# Tuning a nanobody against a flavodoxin-like protein

The surface this nanobody covers is largely helical, mixing charged side chains with hydrophobic ones. It belongs to a flavodoxin-like domain-containing protein from Candidatus Kryptonia. All structures and binding effects described here are computed, and none has been tested experimentally.

Target sequence: MKILLAYFSFTGNTEKVSKLILKCLQESGINCDIFKIEPILKLKYLPWLFLSFIPGLPFPVKNLKLLNLGNYDAIILGSPKWSLSCPPVTYFIRFLKSERLKAKSSLRIFLFITYGGFGEDSYIQKLKKNLEECGFNVPIASKFKRSEIKDGKAIEGINKFCSEILLSLSPSHPNISKS

Starting nanobody: DVQLVESGGGLVQAGGSLRVSCAASGRTFSIAVMGWFRQAPGKEREFVAAIYWGDGSKYYADSVKGRFTISRDSAKNTVYLQMNSLKPEDTAVYYCAAFRRGRLGPFWLPSVYNYWGQGTQVTVSS

Folding the sequences together gives this model.
């Protein structure tokens, strides 16, 4: 079993969650590759803020040709919640769509966002729906509040997210089901 | 700094029911998950059921799902395992366990759990 952990992080919160997920997967003996979604240009806060108000705007990302979706049984995709969209993540999702036929038919995407403000529920549901419209199965989508990432309260929820991912993938784990 | 005490084990005929309890004391606010494991003679300790303390989400090994029910009483810091339709293969020592907020790792691995009870014997006769 091989998992791709792909994330975009601007202020470090999505990266913190991703590192905790990686530790949880490593504790379980799961092979995981990391892909940090990096824009071709490093923009500062204000340009990103303005671009985030353009619905569906992609922003090009480095090193996508290094990814072969056929290698993976699952993708864990992490994104900050921005105003209407996160342009580097929009670009990455379009890449996933364009490579859909090379992916395993059993591929599942596990989604998380990091947020500080309002609208997180509609934001994550829109991302989930977008991925599903691209033909992907998205069984689990989770949200982590930035203040709780900083003070450590998010760790329980992150561990639960990791555990549920492992259960979802479990020909290699004990037969355990959520009630 | 957390102590777990199981009770309610015993001898029961196949098809019968039994309820085991686990009372937590000490720094119980630090508990994230409470779970039940069991160990039959000559076998490894295996996962039975778990409950998340915060949102009450419950998980069962497939071998017990539909027969066993985990529940909690947060006012008493107590977790229960109601075991129905018992089979001889359910015979084991049942251990209560808990792991702390901040602990990483999946809830079905015994190595993740910080605190363990002494165990209570459940014997199912044919």
């Amino acid at each position: 079993m091989k998992i791709l952990l792909a994330y975009f992080s601007f202020t470090g919160n999505t990266e913190k969650v991703s590192k905790l997920i990686l530790k949880c997967l490593q504790e379980s003996g799961i092979n995981c590759d990391i892909f940090k979604i990096e824009p071709i240009l490093k923009l500062k806060y204000l340009p990103w803020l303005f671009l985030s108000f353009i619905p569906g705007l992609p922003f090009p990302v480095k090193n996508l040709k290094l990814l072969n979706l056929g290698n993976y049984d699952a993708i864990i995709l992490g994104s900050p919640k921005w105003s209407l969209s996160c342009p580097p993540v929009t670009y990455f999702i379009r890449f996933l769509k364009s490579e859909r036929l090379k992916a395993k038919s059993s591929l599942r995407i596990f989604l998380f966002i990091t947020y500080g403000g309002f609208g997180e529920d509609s934001y994550i549901q829109k991302l989930k729906k977008n991925l599903e419209e691209c033909g992907f199965n998205v069984p689990i989508a989770s949200k982590f509040k930035r203040s709780e990432i900083k003070d450590g309260k998010a760790i329980e929820g992150i561990n639960k997210f990791c555990s549920e991912i492992l259960l979802s993938l479990s020909p290699s784990h004990p037969n355990i089901s959520k009630s | 700094d957390v102590q777990l005490v199981e009770s309610g084990g015993g001898l029961v005929q196949a098809g019968g029911s039994l309820r085991v309890s686990c009372a937590a004391s000490g720094r119980t606010f630090s508990i994230a998950v409470m779970g039940w494991f069991r160990q039959a003679p000559g076998k490894e300790r295996e996962f039975v059921a778990a409950i998340y303390w915060g949102d009450g989400s419950k998980y069962y090994a497939d071998s017990v799902k539909g027969r066993f029910t985990i529940s909690r009483d947060s006012a008493k810091n107590t977790v229960y395992l109601q075991m129905n339709s018992l089979k001889p293969e359910d015979t084991a020592v049942y251990y209560c366990a808990a792991f702390r907020r901040g602990r990483l790792g999946p809830f079905w691995l015994p190595s993740v759990y910080n605190y363990w009870g002494q165990g209570t014997q459940v014997t199912v006769s044919s």

Numbering runs sequentially along each chain rather than following an antibody scheme. Every change is made in the binder, and each round is compared with the current lead, initially the starting nanobody.

## Round 1: Y52F

Q: How does Y52F, in CDR2, compare with the current lead in affinity?

A: It is predicted to match it closely and is not kept. Tyrosine rests against target E156 and K160, while phenylalanine touches only K160. The hydroxyl and the E156 contact seem to add little here.

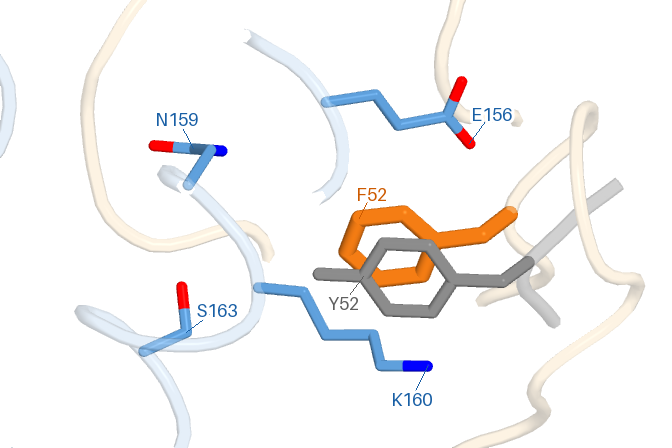
Y52F beside target E156, N159, K160 and S163, with the old side chain gray, the new one orange and target residues blue. Dashes in these pictures mark polar contacts in a single prediction; the description keeps to bonds found in a majority of the models.

## Round 2: G105T

Q: What's the binding verdict on G105T, in CDR3?

A: Unfavorable: predicted binding weakens, so glycine stays. Its backbone hydrogen-bonds to target N159, whereas the threonine variant cannot be placed reliably. A side chain that branches so near the backbone may distort the loop.

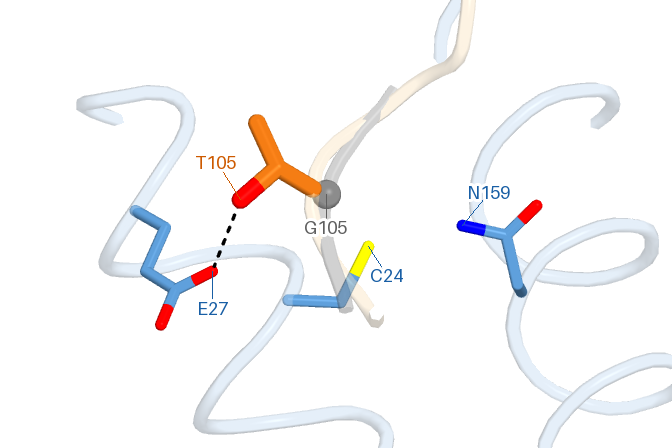
G105T with target C24, E27 and N159.

## Round 3: S57Q

Q: Is S57Q, in CDR2, enhancing, neutral or detrimental for affinity?

A: Neutral in the prediction, and not adopted. Serine hydrogen-bonds to target K160. Glutamine instead lies against K160 and K178 and bonds to the backbone of S179, apparently an even trade.

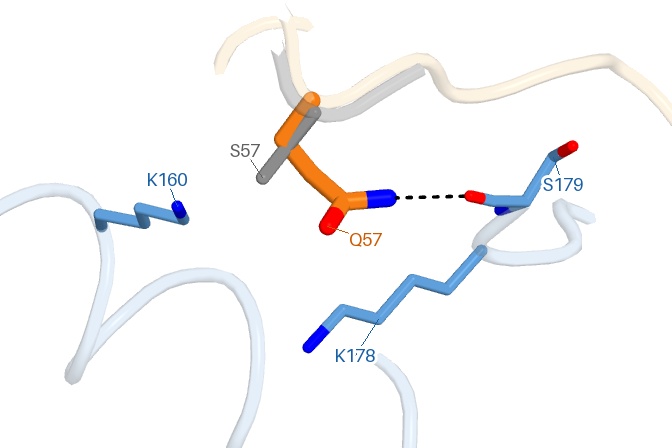
S57Q with target K160, K178 and S179.

## Round 4: F99R

Q: Is the CDR3 variant F99R predicted to bind more strongly?

A: No, it appears comparable, and the lead stands. Phenylalanine only grazes target N159, while arginine forms a salt bridge with target E156. Binder R103 also gains a backbone hydrogen bond to N159, and binder L109 meets target E27. The cost of stripping water from charged groups may offset these gains.

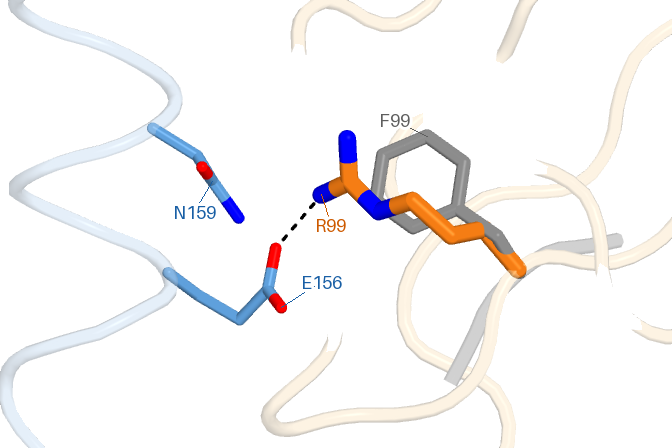
F99R with target E156 and N159.

## Round 5: Y59W

Q: How does the affinity of Y59W, in CDR2, measure up to the current lead?

A: The two are computed to be about equal, so tyrosine remains. It hydrogen-bonds to target E164 and touches L167 and K178. Tryptophan loses that bond but spreads across E164, L167, I176, S177 and K178, and the broader packing may compensate.

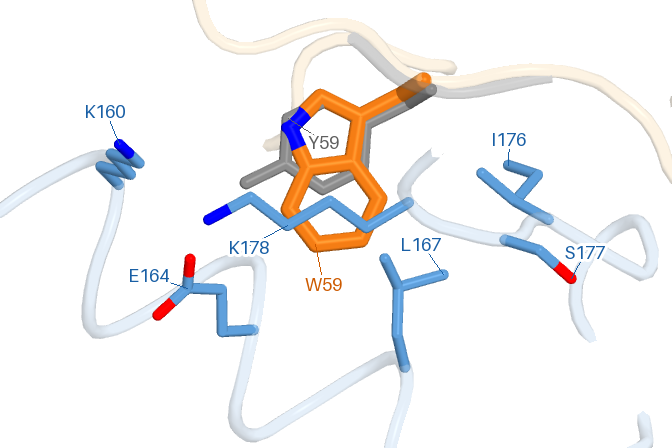
Y59W with target E164, L167, I176, S177 and K178.

## Round 6: G105L

Q: What's the verdict on G105L?

A: Indifferent: predicted binding hardly moves, and the change is set aside. Leucine keeps glycine's backbone bond to target N159 and reaches E27, while binder Y52 and R103 gain hydrogen bonds to N159. Leucine branches farther out than threonine, which suggests that shape near the backbone matters more here than size.

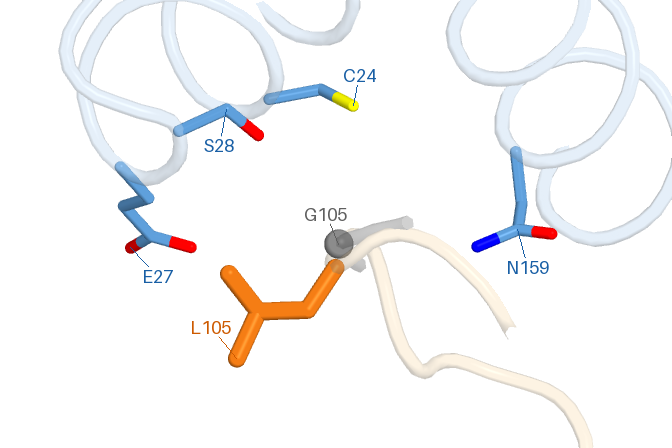
G105L with target C24, E27, S28 and N159.

## Round 7: S111R

Q: How would you classify S111R, in CDR3: enhancing, neutral or detrimental?

A: Enhancing, by prediction, and it becomes the current lead. Serine has no lasting contact with the target. Arginine forms a salt bridge with target E27 and hydrogen-bonds to its backbone. Its length and positive charge probably let it engage an acidic residue beyond serine's reach.

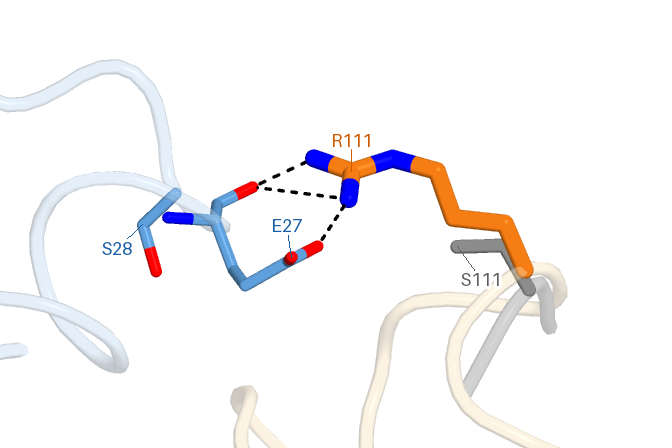
S111R with target E27 and S28.

## Round 8: L104F

Q: Is L104F, in CDR3, predicted to strengthen binding?

A: No, it appears to bind far more weakly and is dropped. Leucine sits against target K23 in the current lead, but the phenylalanine variant has no dependable placement. A broad, rigid ring may fit this helical surface poorly.

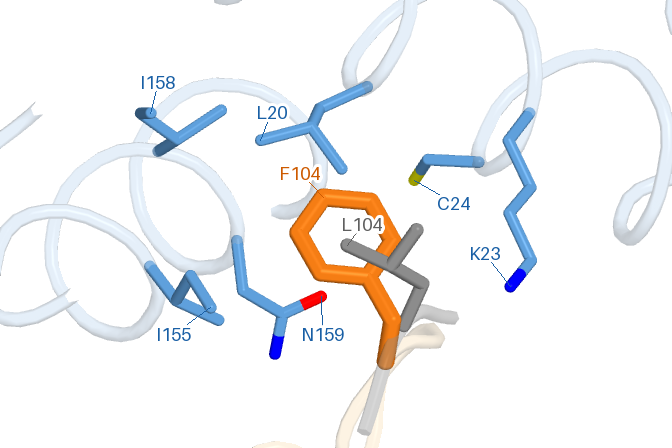
L104F with target L20, K23, C24, I155, I158 and N159.

## Round 9: K58G+G105L

Q: How does K58G+G105L, spanning CDR2 and CDR3, compare with the current lead?

A: Its predicted affinity falls short, so neither change is kept. Binder position 58 retains its backbone pairing with target S179 and adds further hydrogen bonding there. Binder L105 again touches target E27 and keeps the bond to N159, which binder Y52 also engages.

These contacts do not explain the decline. Glycine may loosen CDR2, but K58G is not tested alone, and the neutral result for G105L comes from a design without R111.

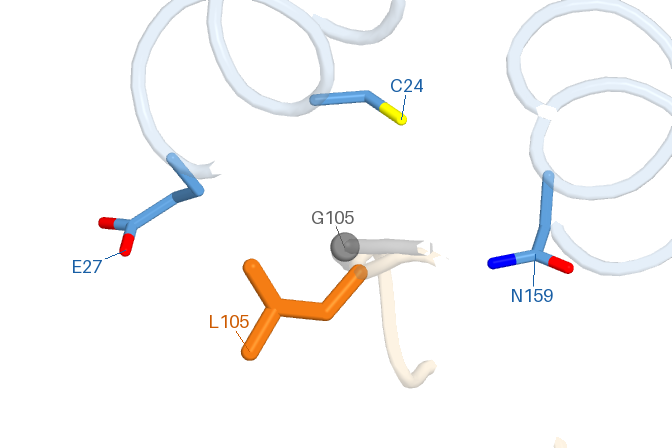
G105L with target C24, E27 and N159.

## Round 10: Y59F+L104A

Q: What's the binding verdict on Y59F+L104A?

A: Very unfavorable: modelled binding is much weaker, and the lead holds. In the lead, binder Y59 hydrogen-bonds to target E164 and touches L167 and K178, while binder L104 meets target K23. The variant's position on the target is uncertain. Losing the hydroxyl, losing leucine's nonpolar bulk, or both could be responsible.

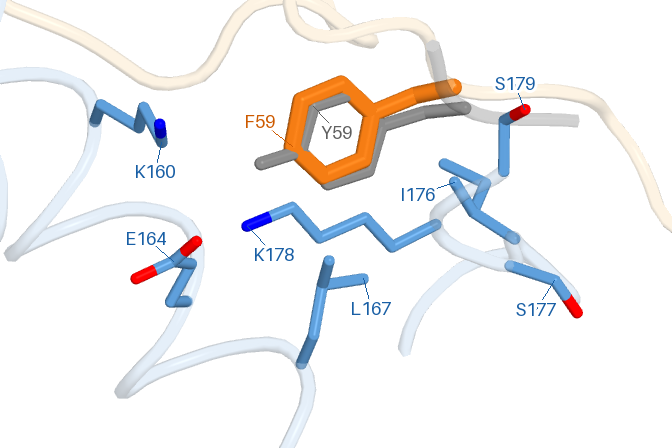
Y59F with target K160, E164, L167 and K178.

## Round 11: V112L

Q: Does V112L, in CDR3, count as enhancing, neutral or detrimental?

A: Enhancing for computed affinity, so it joins S111R in the current lead. Valine makes no consistent target contact, and the longer leucine just brushes target E27. Meanwhile, binder F107 loses touch with target I176. The contacts offer no clear reason for the gain.

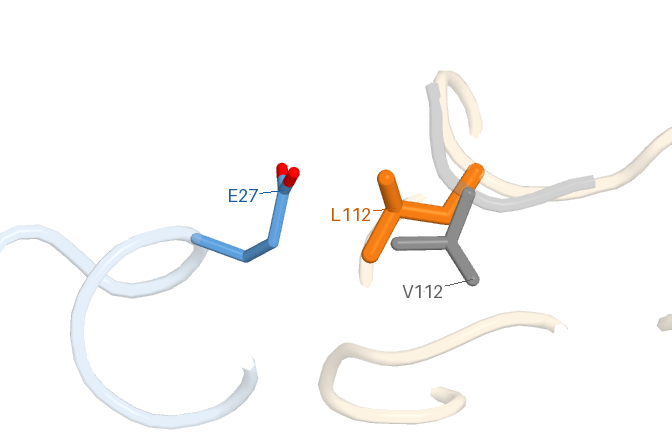
V112L with target E27.

## Round 12: L104I+W108I

Q: Is the CDR3 variant L104I+W108I predicted to bind more strongly?

A: Yes, it appears to, and both changes enter the current lead. L104 touches target L20, K23 and N159, whereas I104 nestles among L20, K23, C24 and I158. Binder W108 spans target S163, L166, L167, H173 and I176, and the smaller I108 keeps just the leucines.

Elsewhere, binder framework residue F47 shifts from target I176 to L167, and binder Y52 hydrogen-bonds to the target backbone at E156 and K160. Binder K58 and Y59 release target S179 and K178, respectively. The nanobody may be settling more snugly on the helices as it leaves the target's tail, though neither change can be credited alone.

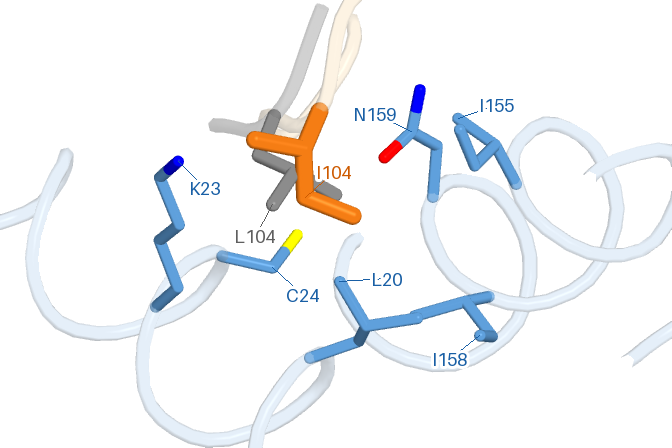
L104I with target L20, K23, C24, I155, I158 and N159.

## Round 13: R103V

Q: Where does R103V, in CDR3, stand against the current lead?

A: It is about level in predicted affinity and is not carried forward. Arginine and valine both hydrogen-bond to target N159 through the backbone, which probably explains the tolerance. Binder R101 gains packing against target E156 without evident benefit.

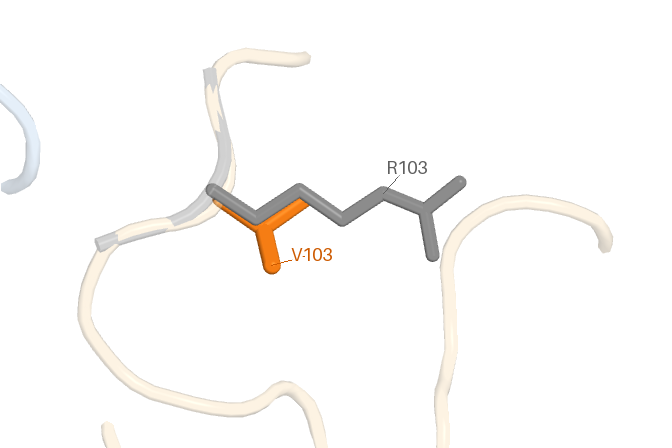
R103V, with no target residue near enough to be drawn.

## Round 14: L112F

Q: What's the verdict on L112F?

A: Unfavorable: weaker binding is predicted, so leucine stays. It now lies against target E27, as does phenylalanine. With the ring present, however, binder P106 and L109 lose their E27 contacts and R111 loses its salt bridge. The extra bulk seems to displace its neighbors.

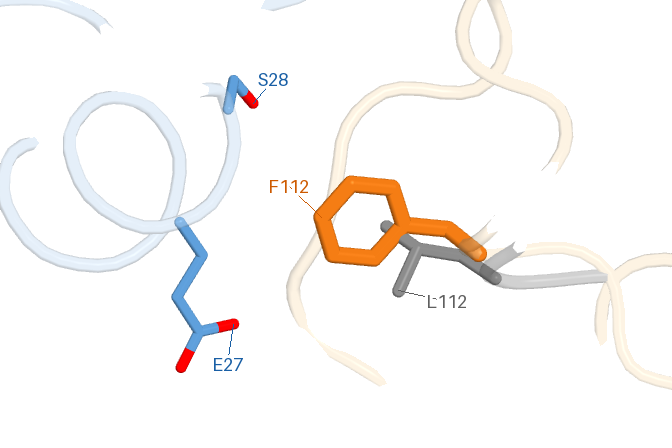
L112F with target E27 and S28.

## Round 15: I108H

Q: Is the effect of I108H enhancing, neutral or detrimental?

A: Strongly detrimental to predicted affinity, so isoleucine is retained. Both residues touch target L166 and L167, so the contacts alone do not explain the drop. Polar histidine plausibly suits these leucines less well than the more hydrophobic isoleucine or tryptophan.

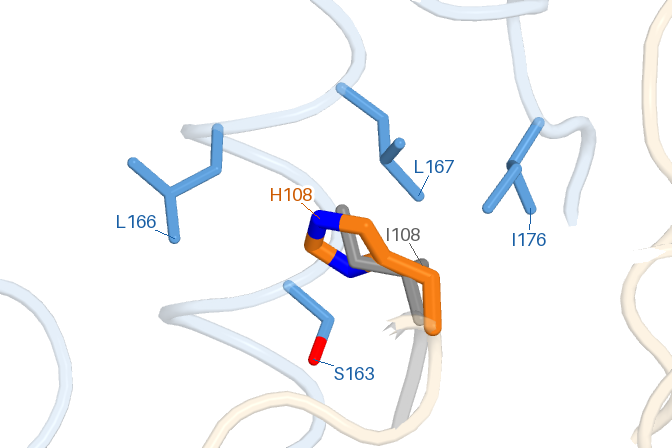
I108H with target S163, L166, L167 and I176.

## The resulting design

The best design carries L104I+W108I+S111R+V112L. It is predicted to bind far better than the starting nanobody, and its interface is modelled with confidence.

Final sequence: DVQLVESGGGLVQAGGSLRVSCAASGRTFSIAVMGWFRQAPGKEREFVAAIYWGDGSKYYADSVKGRFTISRDSAKNTVYLQMNSLKPEDTAVYYCAAFRRGRIGPFILPRLYNYWGQGTQVTVSS

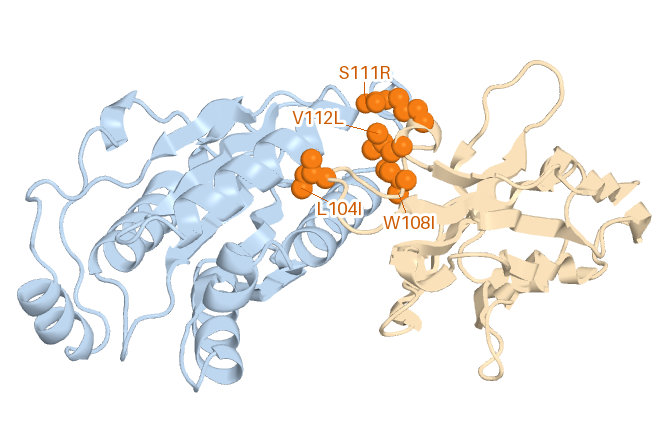
The whole final complex, with the target pale blue, the binder pale orange and the side chains that differ from the start as orange spheres.

## What this target wants from a binder

The predictions favor medium-sized aliphatic side chains in CDR3: I104 against target L20, K23, C24 and I158, and I108 against target L166 and L167. They also favor a long, positive side chain at binder position 111 to pair with target E27, with binder P106, L109 and L112 gathered around the same residue.

Polar contacts complete the modelled interface. The backbone of binder R103 and G105 bonds to target N159, and that of F107 to target S163. Binder R101 pairs with target E156, binder Y52, D55 and S57 engage target K160, and binder Y59 bonds to target E164. Some of these positions tolerate substitution, and others are untested.

The predictions argue against phenylalanine at binder positions 104 and 112, histidine at 108 and threonine at 105, and against the pairs K58G+G105L and Y59F+L104A. Extra contacts from positions 57, 59 and 99 bring no computed gain, so a close fit to the helices appears to matter more than simply touching more of the target.